Researcher: The target is a HIRAN domain-containing protein from Microbacteriaceae: MTTWLTEEFIAGVQHEPLAVTFGEHDLILRRSDARRNGTPGYGAELEVVEGDVVLGYITPYSEHEHGAVRADQFTVALPVLHRTLDGALGEIL

The starting antibody Fv, numbered sequentially along its heavy (H:) and light (L:) chains, is: VH: EVQLVQSGGGLVKPGGSLRLSCAASGITVSDYHMSWVRQAPGKGLEWVSVIGNNGQTRYADSVKGRFTISRDNSKNTLYLQMNSLRAEDTAVYYCARTEFDDDGYGYFDYWGQGTLVTVSS VL: DIQMTQSPSSLSASVGDRVTITCRASQSIGDDLNWYQQKPGKAPKLLIYAADTLQSGVPSRFSGSGSETEFTLTISSLHPDDFATYYCQQLDLAGPYTFGQGTKVEIK

Predicted starting complex, target first:
């Protein structure tokens, strides 16, 4: 089943965290408050978490494409655009 | 010393194509984000496109589907392929390094000298 | 997209005057705001980034302030070399990067 990264999907996960199994990983997707350089309105929409560790972020771009970026690259890399959740999770992991 | 040397401008008819070049020295273009910024005669600056150090690209809405940013790492050169040119694309085009510091603040710190593109019948 | 609006569009001032240029963002951008100077026939030059951080080699008479939606570039004592057009810019890493429309500073 393909899970599409839409603005509606993102908003739903921001309201209620989503548990996802991806390969051998048990992940939580949830609203992120992370900002590049601390700037409000700039930054992540979701964080991808395994246990207590943030692995990466989902970032805004358009209605049907959202960025994915590993946590250690968040402030310096252009997020890679993806249309599907599995694509984004593959980018982060 | 960083230098960005541009070439490839000129006069072209509407619907035509042109490729701009920006040859770098003092930096490796693939290590940085690089942008194109344009300025129509007598007007302000307008960002056109960026290519990230990871090869990801972004475009202003006004040029999406018509312009392609790219680089050739063996020549240390940034390109802008411009297709389906319109009169409103007439501008001086600048290439610029798009730097992001460790805290994530971004800015254009090195600029090419500019290349004029004139789209006219 | 975030719109950047500068004021005034142009101004005339004398050498030694204090000059203030303002920039407004259509939504909060924190302090992620840059200022550039451009002289006729030349490429722009970075003056200030992160709202108030002076780029290396820029004279200390230039300063920036503001946050969120309202930003100011100040030239404390106008020098003949400061005749130029000034642009503010917001830069979201993912784009689009947006410039203000510019402020032309003319020496009386």
């Amino acid at each position: 089943m393909t899970t599409w990264l839409t603005e509606e999907f993102i908003a739903g996960v921001q309201h209620e965290p989503l548990a996802v199994t991806f390969g051998e990983h048990d992940l939580i997707l949830r609203r992120s408050d992370a900002r590049r350089n601390g700037t409000p309105g700039y930054g992540a929409e979701l964080e991808v978490v395994e246990g207590d560790v943030v692995l990466g972020y989902i970032t805004p771009y358009s209605e049907h494409e959202h960025g994915a970026v590993r946590a250690d690259q968040f402030t310096v890399a252009l997020p890679v655009l993806h249309r599907t959740l599995d694509g984004a999770l593959g980018e982060i992991l | 010393e960083v230098q960005l040397v541009q070439s490839g401008g000129g006069l072209v008819k509407p619907g035509g194509s042109l490729r701009l070049s920006c040859a770098a020295s003092g930096i490796t273009v693939s290590d940085y984000h690089m942008s194109w910024v344009r300025q129509a005669p007598g007007k302000g600056l307008e960002w056109v496109s960026v290519i990230g150090n990871n090869g990801q690209t972004r475009y202003a809405d006004s040029v999406k589907g018509r312009f392609t940013i790219s680089r050739d790492n063996s020549k240390n050169t940034l390109y802008l392929q411009m297709n389906s040119l319109r009169a409103e694309d007439t501008a001086v085009y600048y290439c610029a390094r798009t730097e992001f510091d460790d805290d994530g603040y971004g800015y254009f710190d090195y600029w090419g000298q500019g290349t004029l593109v004139t789209v006219s019948s | 997209d975030i719109q950047m609006t500068q004021s005034p569009s142009s101004l005339s001032a004398s050498v030694g005057d204090r000059v203030t240029i303002t920039c407004r963002a259509s939504q909060s951008i924190g302090d992620d705001l840059n200022w550039y100077q451009q002289k006729p026939g030349k490429a722009p030059k970075l003056l200030i980034y992160a709202a108030d951080t002076l780029q290396s080699g820029v004279p200390s008479r230039f300063s920036g302030s503001g946050s969120e939606t309202e930003f100011t570039l100040t030239i404390s004592s106008l020098h003949p070399d400061d005749f130029a057009t000034y642009y503010c810019q917001q830069l979201d890493l993912a784009g689009p990067y947006t410039f203000g429309q510019g402020t032309k500073v003319e020496i009386k």

Modeller: Every structure and binding effect here is computed, not measured.

Researcher: The first step is H:Q56->E/L:A94->E. H:Q56, in CDR-H2, packs against target L78 and V80 and hydrogen-bonds to the L81 backbone. L:A94, in CDR-L3, grazes target R36 and L78. Is binding worse or better?

Modeller: Better, as predicted, so both replacements stay. L:E94 forms a salt bridge with target R36, hydrogen-bonds to T59 and rests on P79. H:E56 keeps its packing but loses the backbone bond. The added contacts may explain the gain, though neither replacement is isolated.

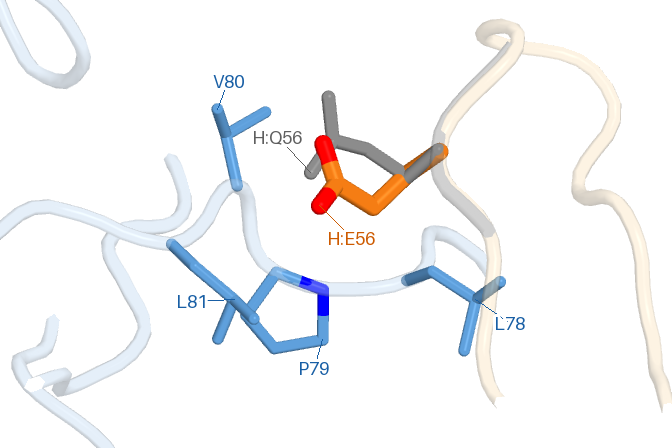
H:Q56->E beside target L78 to L81, with the old side chain gray, the new one orange and target residues blue. In every panel, a dashed line is a polar contact in that particular model; the text counts only contacts that most of the models share.

Researcher: Next is L:D32->N/L:D92->L. L:D32, in CDR-L1, brushes target N37, T39 and Y42, while L:D92, in CDR-L3, pairs with R36 and packs against Y42. I can only afford improvements. Does this qualify?

Modeller: It qualifies; predicted binding rises sharply, and both carry forward. L:N32 hydrogen-bonds to target N37 and T39 and packs against Y42. L:L92 gives up the salt bridge but stays on Y42, and H:E56 regains the L81 bond. An amide can donate hydrogen bonds where a carboxylate cannot, and leucine suits an aromatic face, so either may contribute.

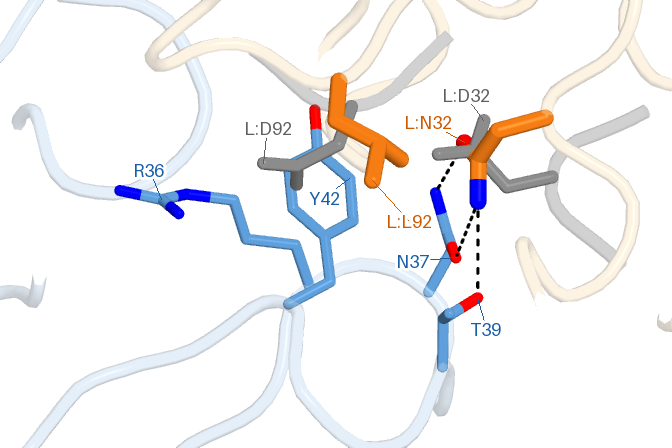
L:D32->N/L:D92->L with target R36, N37, T39 and Y42.

Researcher: In L:Q55->E/L:L91->I, the CDR-L2 glutamine has no lasting target contact and the CDR-L3 leucine just reaches target Y42. What's the effect?

Modeller: Neutral, by prediction, so neither is kept. The contacts stay much the same, probably because both positions are peripheral.

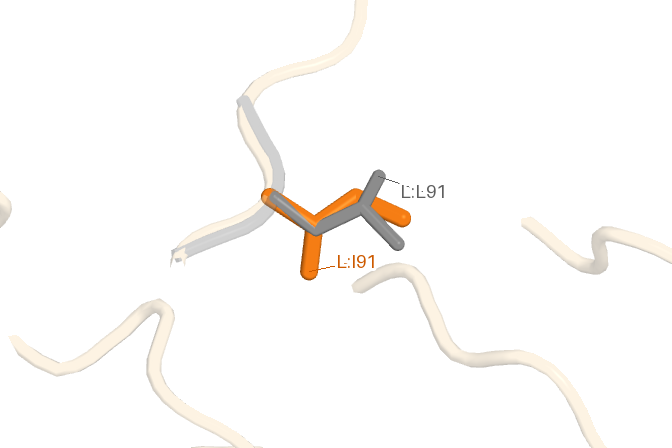
L:L91->I, with no target residue close enough to draw.

Researcher: Take H:D101->E/L:E94->I. H:D101, in CDR-H3, skims target T75 and V76; L:E94 pairs with R36 and rests on P79. Does it lose or gain affinity against the best design so far?

Modeller: It loses a great deal of predicted affinity. H:E101 remains marginal, and L:I94 keeps only the P79 contact. Hydrogen bonds from H:E56 to target L81 and H:D103 to N37 also disappear. A bulky, branched residue at L:94 may disturb the fit, but the salt bridge alone cannot be blamed.

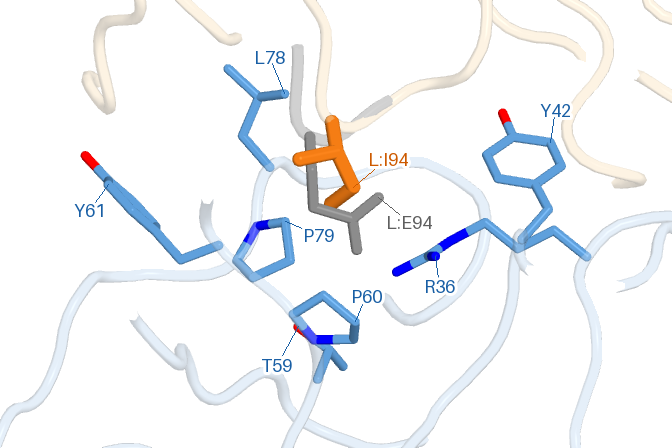
L:E94->I near target R36, T59, L78 and P79.

Researcher: Neither original residue in H:V29->I/L:Q55->E, in CDR-H1 and CDR-L2, holds on to the target. Worse or better?

Modeller: Neither; predicted binding is essentially unchanged, and we keep the best design so far. The new side chains make no steady contact either.

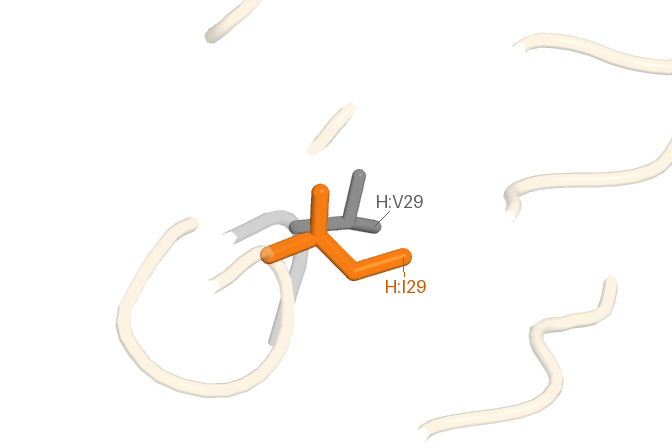
H:V29->I, with no target residue within drawing range.

Researcher: H:V29->I/L:L91->I combines a position away from the target with one grazing its Y42. Does that earn a place in my budget?

Modeller: It doesn't; predicted binding is flat. Neither isoleucine adds a contact, although L:L93 picks up target V76. These conservative replacements seem merely tolerated.

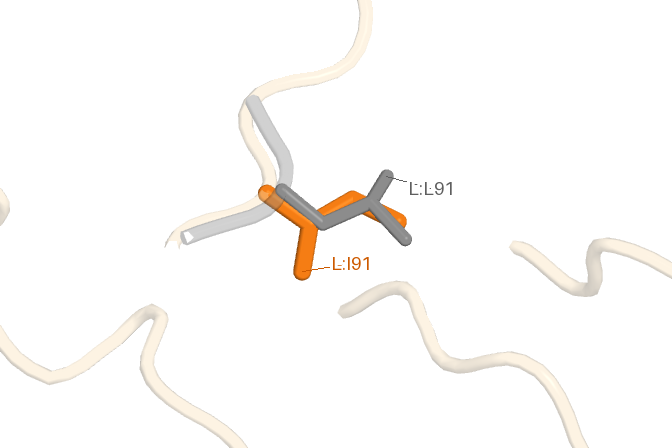
L:L91->I, shown without target residues because none is near enough.

Researcher: Now H:T57->W/H:G104->I/L:L92->T. H:T57, in CDR-H2, brushes target L78. The backbone of H:G104, in CDR-H3, hydrogen-bonds to Y42, against which L:L92 packs. The effect, briefly?

Modeller: Strongly negative in the prediction, with no reliable binding arrangement. Added bulk at the heavy-chain positions or reduced hydrophobic cover for target Y42 could be responsible.

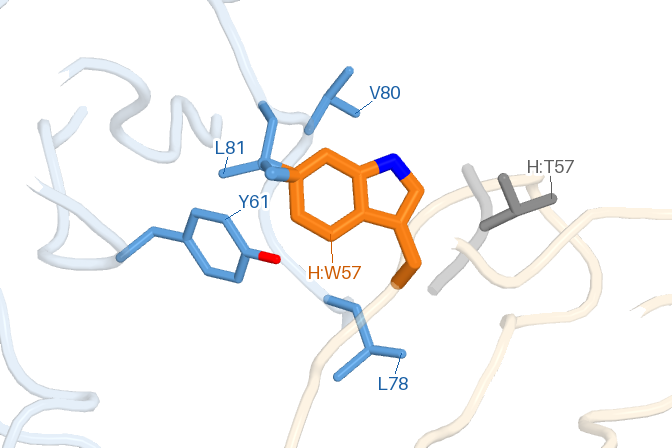
H:T57->W near target Y61, L78, V80 and L81.

Researcher: H:V50->D/H:G52->I changes two CDR-H2 residues that lightly touch target L78. Is affinity lost or gained?

Modeller: Predicted affinity falls steeply, and the complex is too uncertain to read contacts from. A charge beside that leucine, or a branched side chain where glycine left room, may be hard to accommodate.

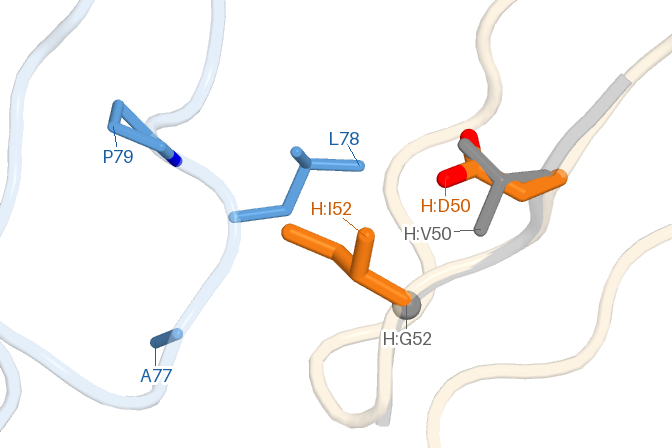
H:V50->D/H:G52->I overlaid on the earlier design's pose, with target A77, L78 and P79.

Researcher: Consider H:H33->F/H:E56->K/H:F100->Y. H:H33, in CDR-H1, hydrogen-bonds to the target V76 backbone and packs against A77. H:E56 holds L78, V80 and L81, and H:F100, in CDR-H3, skims Y42, T75 and V76. Worse or better?

Modeller: Far worse, as modelled, and the antibody's placement is uncertain. Phenylalanine cannot make histidine's hydrogen bond, and lysine reverses a charge, but the cause is unresolved.

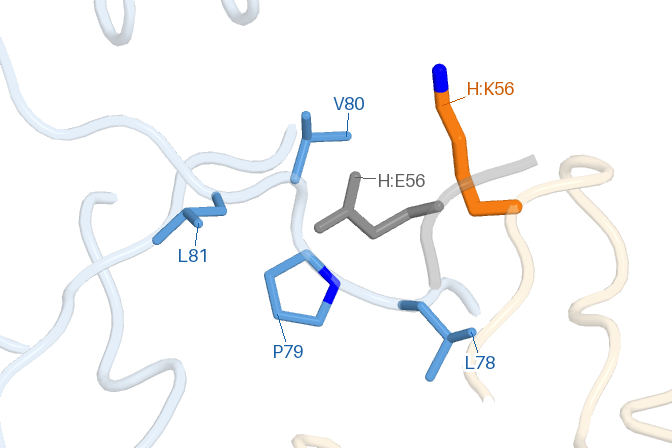
H:E56->K beside target L78, P79, V80 and L81.

Researcher: In L:G30->S/L:L92->V/L:E94->P, the CDR-L1 glycine grazes target T39, the leucine covers Y42, and the glutamate meets R36 and P79. Is it worth funding as an improvement?

Modeller: No; predicted binding drops heavily. L:S30 bonds to the target N37 backbone and L:V92 packs against T39 and Y42, but L:P94 makes only glancing contacts. H:E56 and H:R58 trade their hydrogen bonds to L81 and P79 for bonds to Y61. Proline may reshape CDR-L3 and shift the whole fit.

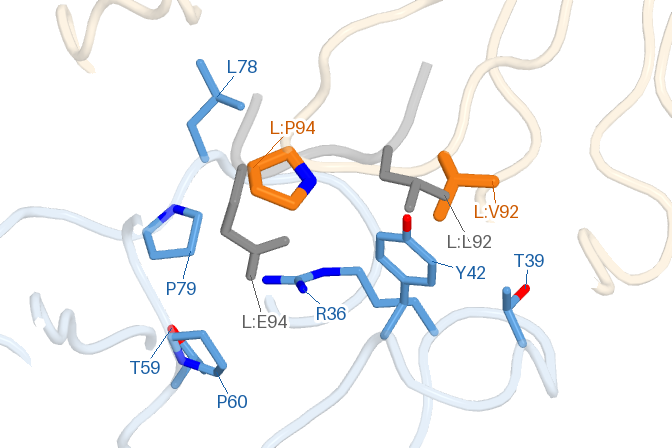
L:L92->V/L:E94->P near target R36, T39, Y42 and P79.

Researcher: Next comes H:E56->K/H:R58->Y/L:L92->I. H:E56 lies along target L78, V80 and L81, and L:L92 on Y42. H:R58, in CDR-H2, packs against Y61, L78 and L81 and bonds to the P79 backbone. In a word?

Modeller: Negative, and heavily so in the prediction. No trustworthy complex emerges. Changing both heavy-chain residues may undo the grip on the target's V80–L81 strand, though the isoleucine could also matter.

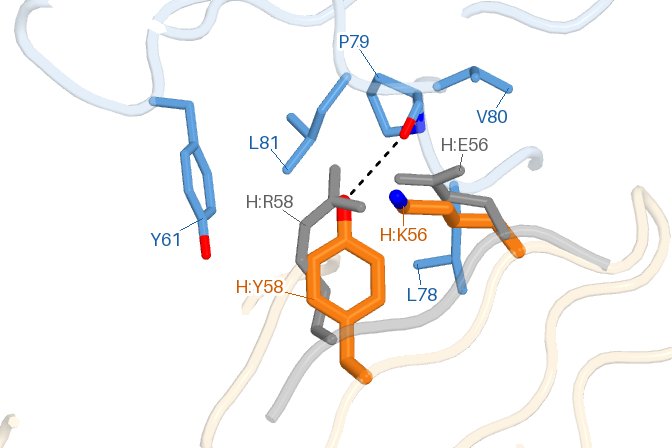
H:E56->K/H:R58->Y with target Y61 and L78 to L81.

Researcher: For H:N53->S/H:G104->E, the CDR-H2 asparagine brushes target V76 and A77, and the glycine's backbone bonds to Y42. Does affinity fall or rise?

Modeller: Predicted affinity falls. H:S53 has no steady contact. H:E104 bonds to target N37 and packs against T75, but the Y42 bond goes, as do backbone bonds from H:D102 to T75 and H:D103 to N37. A side chain here probably rearranges CDR-H3.

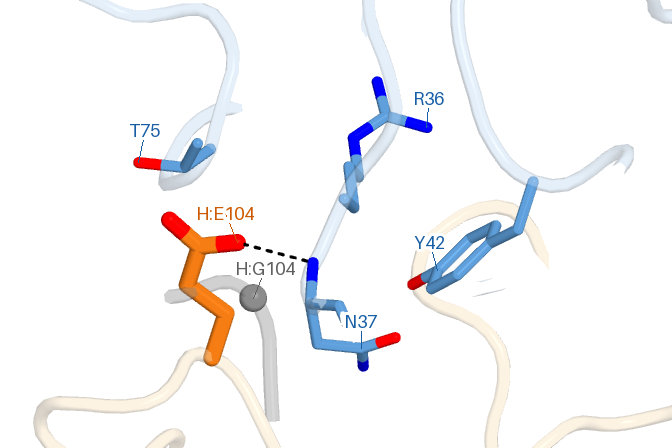
H:G104->E among target R36, N37, Y42 and T75.

Researcher: With H:G52->Y/H:Y105->H, the glycine just reaches target L78 and the CDR-H3 tyrosine packs against N37. Is binding worse or better?

Modeller: Much worse, by prediction, with no dependable docking. Both large replacements at H:52 accompany this result, suggesting limited room, although neither comes alone.

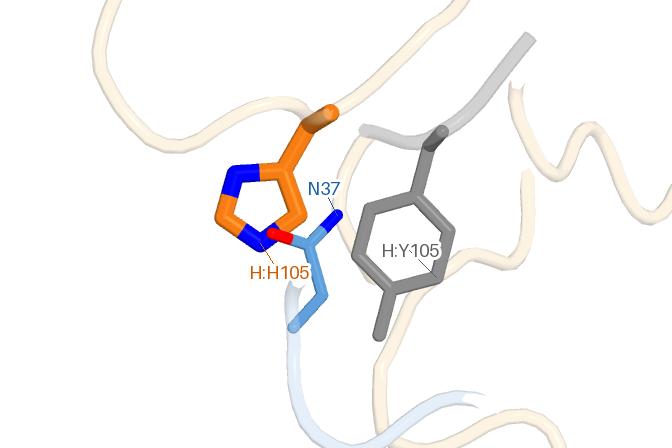
H:Y105->H beside target N37.

Researcher: H:E56->K/L:Y97->K replaces the glutamate on target L78, V80 and L81 and a CDR-L3 tyrosine skimming L78. Does it qualify as an improvement?

Modeller: It doesn't; predicted binding goes far down. H:K56 keeps the packing without the L81 bond, and L:K97 loses touch with the target. CDR-H3 also loses backbone bonds to N37 and Y42. Every variant with H:K56 fares badly, which casts suspicion on it without isolating it.

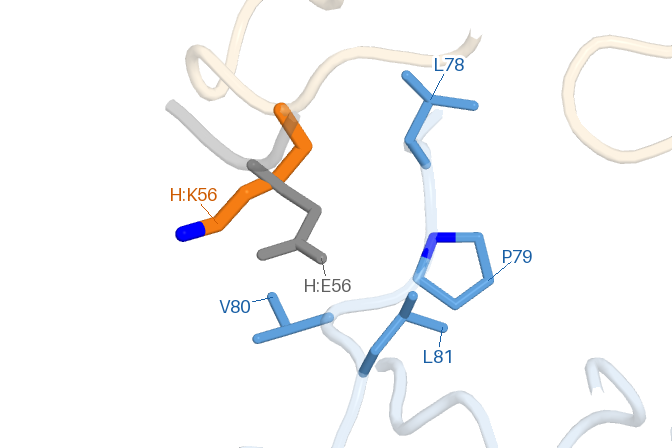
H:E56->K against target L78 to L81.

Researcher: Then H:N53->D/L:S28->N/L:E94->G. H:N53 grazes target V76 and A77, L:S28 in CDR-L1 has no steady contact, and L:E94 meets R36 and P79. What's the effect?

Modeller: Positive, in the prediction, and all three are kept. L:N28 packs against target P40, H:D53 makes no lasting contact, and L:G94 only brushes L78. H:F100 gains V76, while H:H33 moves from A77 to L78. The salt bridge is therefore dispensable in this combination. Glycine may let CDR-L3 settle where isoleucine and proline do not, or the P40 contact may compensate.

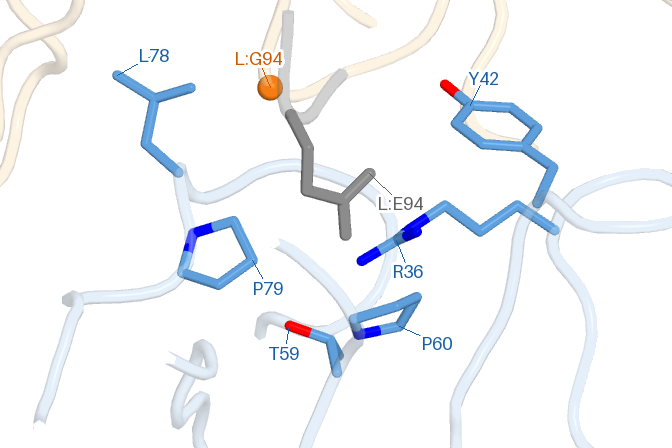
L:E94->G near target R36, T59, L78 and P79.

Researcher: In L:G30->H/L:L93->I, the glycine skims target T39. L:L93, in CDR-L3, nestles among R36, Y42 and T75 to L78, with its backbone bonded to Y42. Is affinity lost or gained?

Modeller: Much predicted affinity is lost. L:H30 bonds to the target N37 backbone and packs against T39, while L:I93 retains all but T75. However, CDR-H3 loses backbone bonds to N37 and Y42, and L:N32 slips off Y42. A side chain at L:30 may displace that target loop, or isoleucine may fit less well.

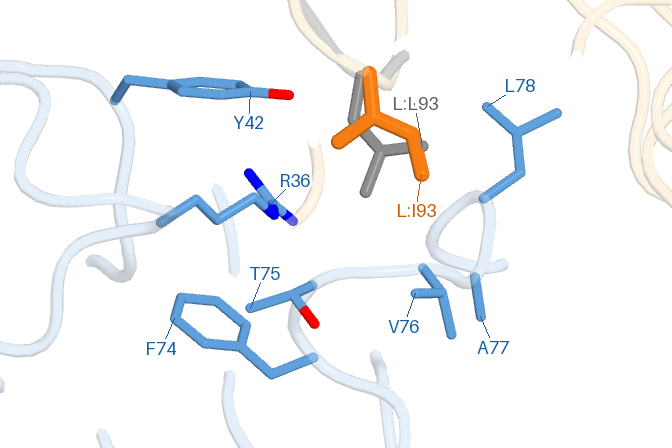
L:L93->I surrounded by target R36, Y42 and F74 to L78.

Researcher: Which design comes out best, and what does this target want?

Modeller: The design from step 15, carrying H:N53->D/H:Q56->E/L:S28->N/L:D32->N/L:D92->L/L:A94->G, is predicted to bind far better than the start, with a confidently modelled interface: VH: EVQLVQSGGGLVKPGGSLRLSCAASGITVSDYHMSWVRQAPGKGLEWVSVIGDNGETRYADSVKGRFTISRDNSKNTLYLQMNSLRAEDTAVYYCARTEFDDDGYGYFDYWGQGTLVTVSS VL: DIQMTQSPSSLSASVGDRVTITCRASQNIGDNLNWYQQKPGKAPKLLIYAADTLQSGVPSRFSGSGSETEFTLTISSLHPDDFATYYCQQLLLGGPYTFGQGTKVEIK

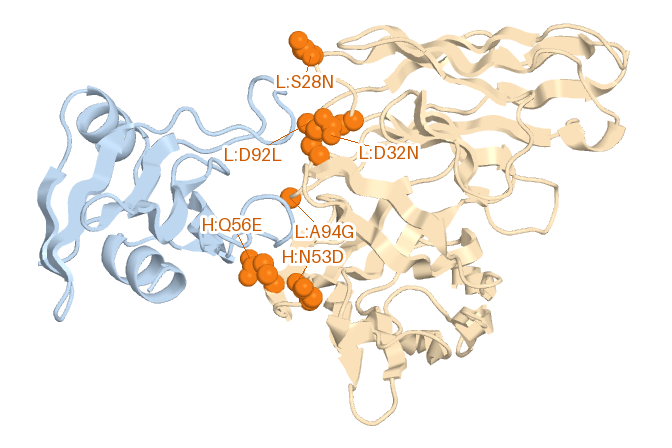
The final complex, with the target pale blue, the binder pale orange and side chains that differ from the start as orange spheres.

The predictions favor a grip on two target regions. Around R36 to Y42, they favor leucines at L:92 and L:93 against Y42, a neutral amide at L:32 bonding to N37 and T39, L:N28 on P40 and H:Y105 on N37. The backbones of H:D102, H:D103 and H:G104 bond to T75, N37 and Y42.

Along target V76 to L81, they favor polar side chains that bond to exposed backbone: H:H33 to V76, H:N54 to L78, H:R58 to P79 and H:E56 to L81. H:F100 adds aromatic packing on V76.

The modelled results argue against lysine at H:56, against beta-branched residues at L:92 to L:94 or proline at L:94, and against replacing the glycines at H:52, H:104 and L:30, though all that evidence comes from combined replacements. Salt bridges to target R36 appear optional, and new contacts tend not to pay when existing backbone hydrogen bonds are lost.